Side-chain swaps in a minibinder against Moraxella cuniculi SixA

The target is the phosphohistidine phosphatase SixA from Moraxella cuniculi. The site combines a helical surface with neighbouring loops, chiefly one near the C-terminus, and an 85-residue minibinder meets it with its second and third helices.

Target sequence: MKLILVRHGQATAYCADDAGRDLTEFGRVQAQQTAEYISQHHTVDLIISSPYNRAEQTAKVILAQLATMQPSPKFITLDSITPDDDANVALSNIDRTITTMFGDDNKCVVVVCHMPIVAHLTGKILDKEPVSFQLAECRVIDTPTVVAGFGEQLASFVPTQP

Starting binder sequence: SFSELAAAVEEDEEDDSGLTREERIRRRRRRLRRLVELAREAARLYVASLASAKDEEELERYKREFKRLMKRLKRAYERVKALLQ

The two are predicted to dock like this:
């Protein structure tokens, strides 16, 4: 299967309602660039997003772009991929979601979340030290499963940075 | 249990010398699929173990057992994958 891990684009400054921080206008431009990269290279079956505004908004930009190029992928939110969630629990929940929807079919899944969790997820799948993501960066991983360090990174894309 | 899953990772290394090339490939692909399923079972057991942990010592024990099991799974998987290349 292919797994595409995405960090959300630039968001408004920190505030007490962290989950309610929106993408900036620049963050939407970053998300659009990443969405165009994904749509040019991949057919996506599912988008999984953190429920935080900045992640869901990034994921919705990707969804909208994909819908111009293919039948719309399925879209869900997952509460266990917020910034400080445990990466092993998150991978298990992602795996359960994919397996429930598709069984063992060879699918392409986009996951949109945050630093630091996105780097920890990627590190575990690749069995490597975590490497930080830039804003709206995506990494494309080929793997038989998300729950074990069997993955190989095929590509990455970094949109324009502030 | 993690020890039961660790035992299941140990593959019978049956002698392949009596098999055709096609039979060896099918056997190795079947072994890879089994190792992937064991990794899924290990991950589910780990999540259940974290939910049931009573204190930090038990939590740290489950983390160590899971990490050890995943290393064994990776070694087994990489060995079989190399035989298909």

All structures and outcomes here come from computational prediction of the interface, not from measurement. Each mutant makes one swap in the working design, the best binder up to that point, and is compared with it.

The first mutant changes A to Q at position 43, in the binder's second helix, where the alanine rests against target V147. With this swap, the predicted association with the target improves. The glutamine keeps V147, reaches L91 and hydrogen bonds to the backbone of V146 and A148, so its amide probably anchors the loop in a way a methyl group cannot. Other contacts shift too: binder R40 trades its salt bridge with target D104 for contacts with T99 and T145, while binder V36 leaves F150 and M70 leaves A148. Q43 joins the working design.

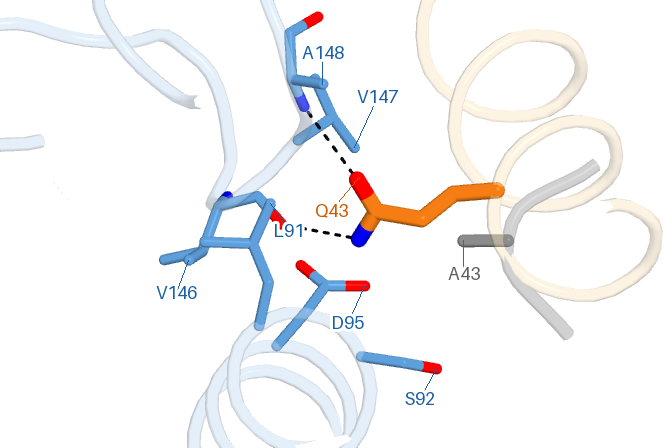
A to Q at binder position 43, with the old side chain gray, the new one orange, and target L91, S92, D95, V146, V147 and A148 blue. In every panel, a dashed line is a polar contact in that particular model; the description keeps to bonds found in a majority of the models.

Next is F to A at position 66, in the third helix, where the ring lies against target A148. This binder is predicted to engage the target less tightly than the working design does. The alanine makes no lasting contact, which suggests that it takes a large side chain to reach the loop from here. F66 stays.

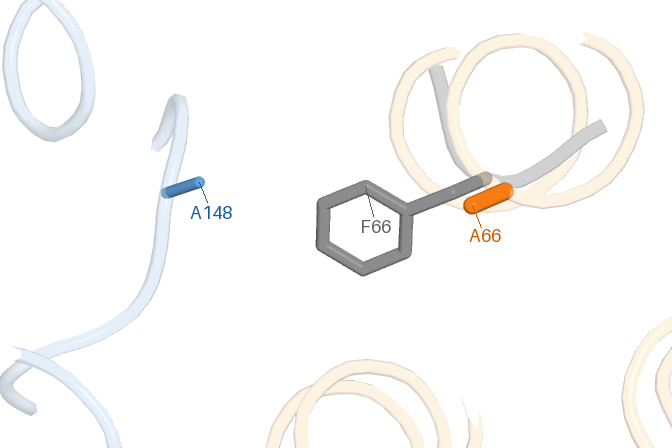
F to A at binder position 66, shown with target A148.

R to L at position 44 replaces a second-helix arginine that only grazes target S92. One would expect this mutant to bind about as tightly as the working design. Leucine also just brushes S92, so the position seems too peripheral for the lost charge to matter much. The swap is not kept.

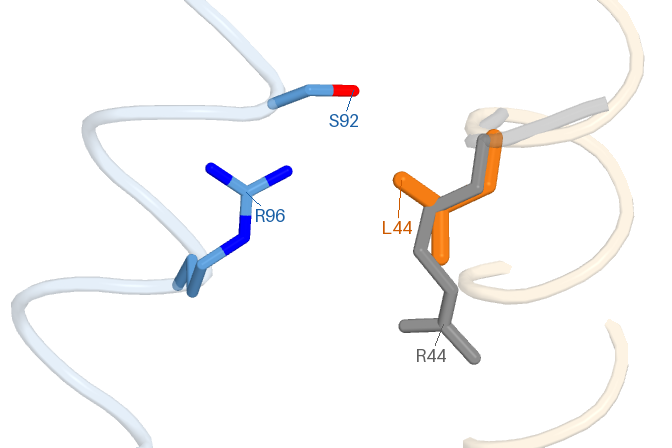
R to L at binder position 44, shown with target S92 and R96.

Y to L at position 77 alters a third-helix residue that sits against target P144 and F150. The model finds this swap detrimental to binding. Leucine holds on to F150 but loses P144, probably because it lacks the reach and flat face that let an aromatic ring cover both. Y77 remains.

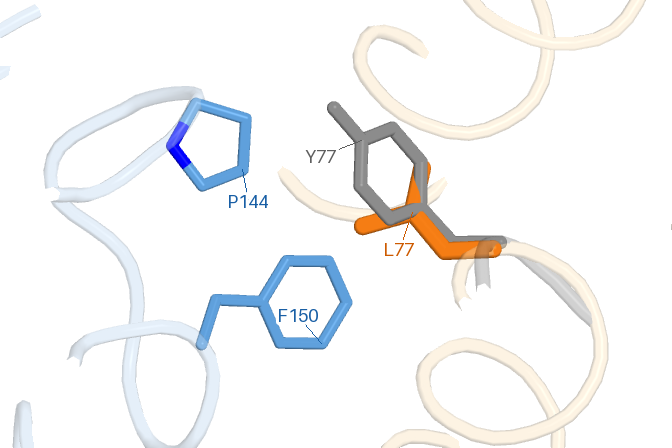
Y to L at binder position 77, shown with target P144 and F150.

R to E at position 40 reverses a charge in the second helix. The arginine forms a salt bridge with target D95, hydrogen bonds to T99, and lies against T145 and V147. The glutamate form is predicted to perform on a par with the working design. It keeps the T99 bond and most of the packing and adds a hydrogen bond to T145, but puts a negative charge beside D95. Gain and penalty may roughly cancel, and the swap is not adopted.

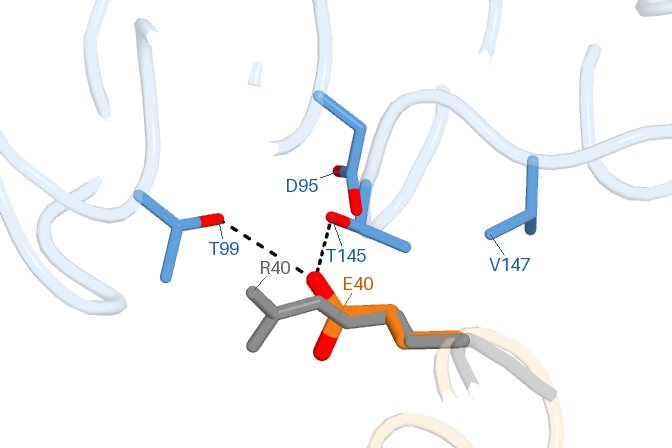
R to E at binder position 40, shown with target D95, T99, T145 and V147.

L to Q at position 50, farther along that helix, replaces a leucine resting on target N88. It yields a binder expected to grip the target about as firmly as the working design does. The glutamine hydrogen bonds to D86 and N88, but those bonds may only repay the lost packing and the water they displace. L50 is retained.

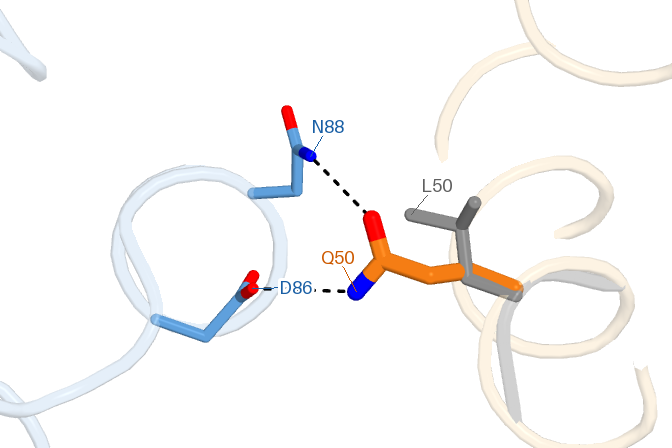
L to Q at binder position 50, shown with target D86 and N88.

M to K at position 70 changes a third-helix residue nestled against target V147 and F150. With lysine here, the modelled association deteriorates. The new side chain only skims D127 and A148, and binder L50, F66 and L73 lose their packing on N88, A148 and F150, respectively. A charged group apparently cannot stand in for methionine on this hydrophobic patch, so M70 stays.

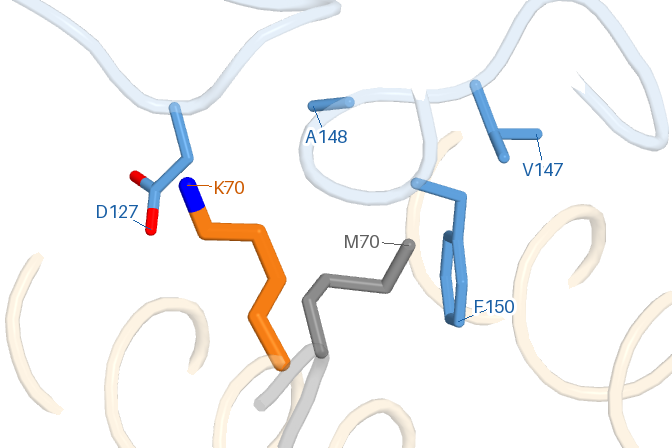
M to K at binder position 70, shown with target D127, V147, A148 and F150.

K to R at position 67, about a turn away, involves a lysine in marginal contact with target D127. The arginine mutant is predicted to engage the target as tightly as the working design does. It finds no stable partner, and there was probably little to lose here. The working design is unchanged.

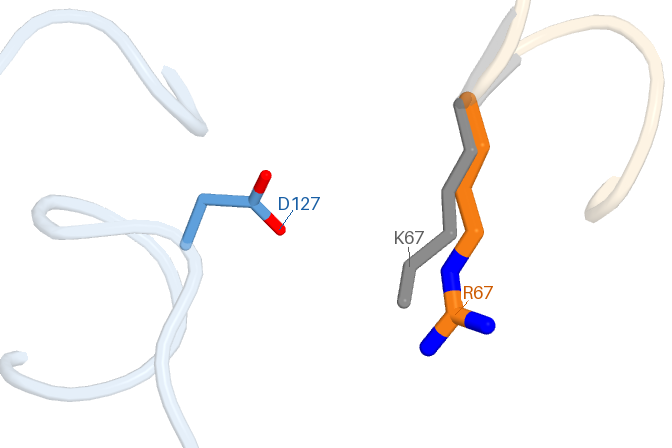
K to R at binder position 67, shown with target D127.

K to N at position 74 shortens a third-helix side chain that leans on target F150. One would expect this mutant to bind about as tightly as the working design. Asparagine still meets F150, so neither the length nor the charge of lysine seems essential. K74 is left in place.

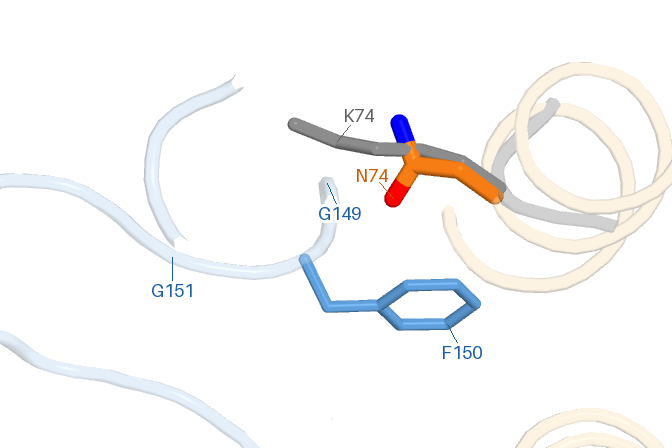
K to N at binder position 74, shown with target G149, F150 and G151.

Y to M at position 46 replaces a second-helix ring that lies against target N88. In the prediction, the swap is detrimental to binding. Methionine has no consistent contact, and on the third helix binder F66 loses A148, M70 loses V147 and K74 loses F150. The tyrosine may help seat the two helices on the target, beyond its own contact, and it stays.

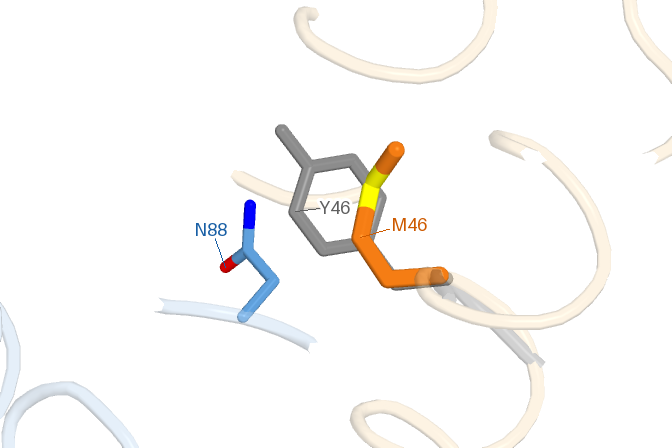
Y to M at binder position 46, shown with target N88.

R to Q at position 40 returns to the arginine that pairs with target D95, bonds to T99 and rests on T145 and V147. The glutamine form is predicted to perform better than the working design. It hydrogen bonds to D95, T99 and T145 while still packing against D95, T145 and V147. Like glutamate it bonds to both threonines, but its neutral amide can also donate to D95 without repulsion, which plausibly outweighs the lost salt bridge. Q40 is carried forward alongside Q43.

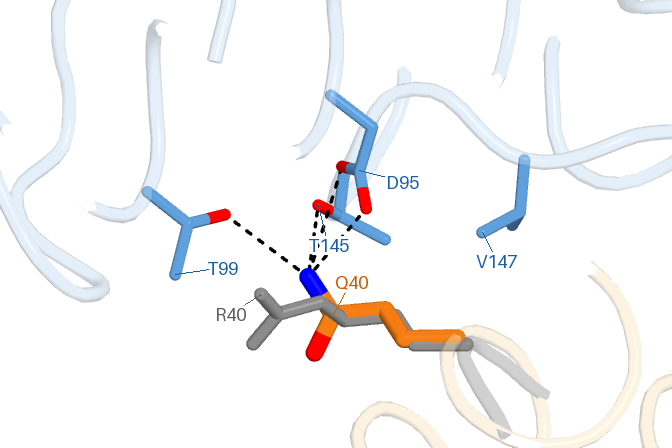
R to Q at binder position 40, shown with target D95, T99, T145 and V147.

M to A at position 70 trims the methionine that covers target V147 and F150. The resulting binder is expected to grip the target less firmly than the working design does. Alanine scarcely reaches F150 and misses V147. Taken with the lysine mutant, this suggests that the position needs both bulk and nonpolar character. M70 is kept.

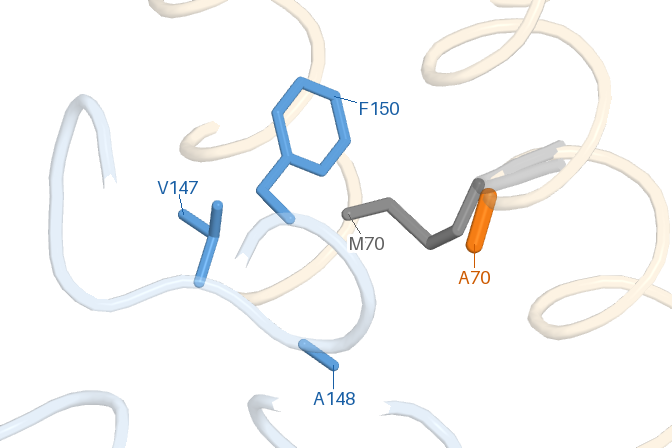
M to A at binder position 70, shown with target V147, A148 and F150.

R to Y at position 28 falls early in the second helix, where the arginine has no persistent contact with the target. With this swap, the predicted association holds. Tyrosine makes no lasting contact either, presumably because the position lies outside the interface. It is not taken up.

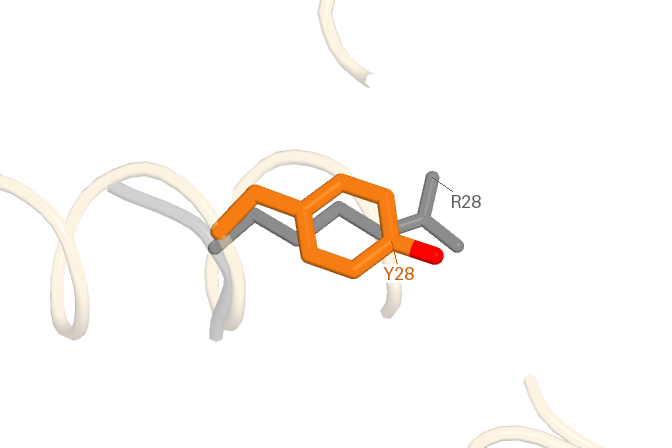
R to Y at binder position 28, with no target residue close enough to be drawn.

V to N at position 36 changes a second-helix valine that touches target P144 and T145. This binder is modelled as engaging the target about as tightly as the working design does. Asparagine keeps T145 but loses P144, and binder Q40 loses its hydrogen bond to T145. The contacts do not explain why these losses cost so little. V36 remains.

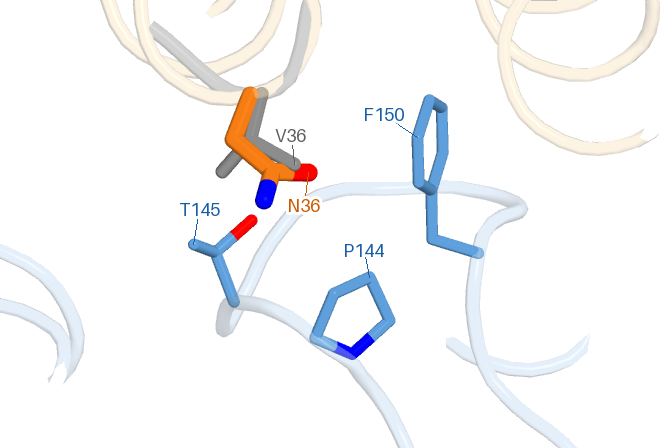
V to N at binder position 36, shown with target P144, T145 and F150.

A to R at position 39 replaces a second-helix alanine tucked against target V147 and F150. One would expect this mutant to bind far more weakly than the working design. The prediction settles on no reliable binding arrangement, so there are no new contacts to read. Most likely a long, charged side chain cannot fit where a methyl group sits so close to hydrophobic residues. A39 stays.

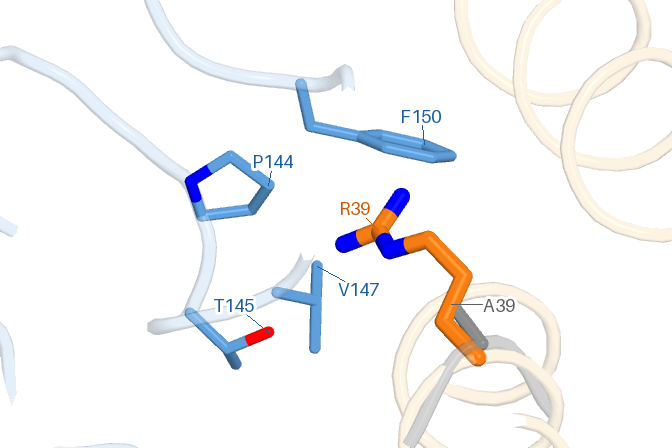
A to R at binder position 39, shown with target P144, T145, V147 and F150.

The best design overall carries A to Q at position 43 and R to Q at position 40. It is predicted to bind far better than the starting binder, and its interface is modelled with confidence.

Final binder sequence: SFSELAAAVEEDEEDDSGLTREERIRRRRRRLRRLVELAQEAQRLYVASLASAKDEEELERYKREFKRLMKRLKRAYERVKALLQ

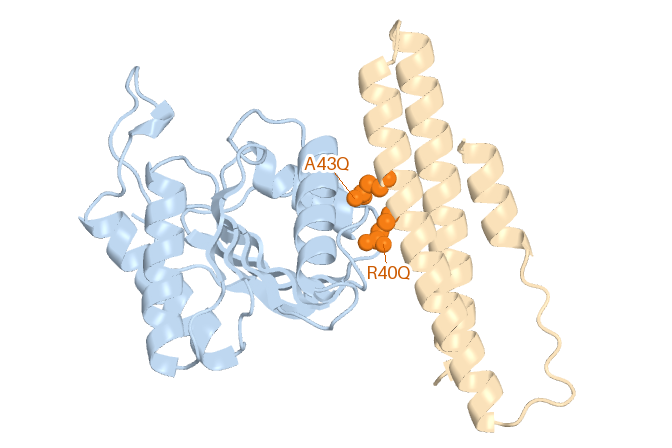
The whole final complex, with the target pale blue, the binder pale orange, and the side chains that differ from the start as orange spheres.

For this target, the predictions favor a binder that covers the loop from P144 to F150 with nonpolar side chains and secures it with neutral hydrogen bonds. Glutamine suits binder position 43, where it reaches the loop backbone, and position 40, where it links target D95, T99 and T145. Around target V147 and F150, the models prefer a small residue at binder position 39 and a long hydrophobic one at 70. They also favor aromatic rings at 66 against target A148, at 77 across P144 and F150, and at 46 near N88. Binder positions 28, 36, 44, 50, 67 and 74 tolerate the swaps tried, without predicted gain. The changes to avoid are shrinking the large packing residues, putting a charge at 70 and, above all, crowding position 39 with a long, charged side chain.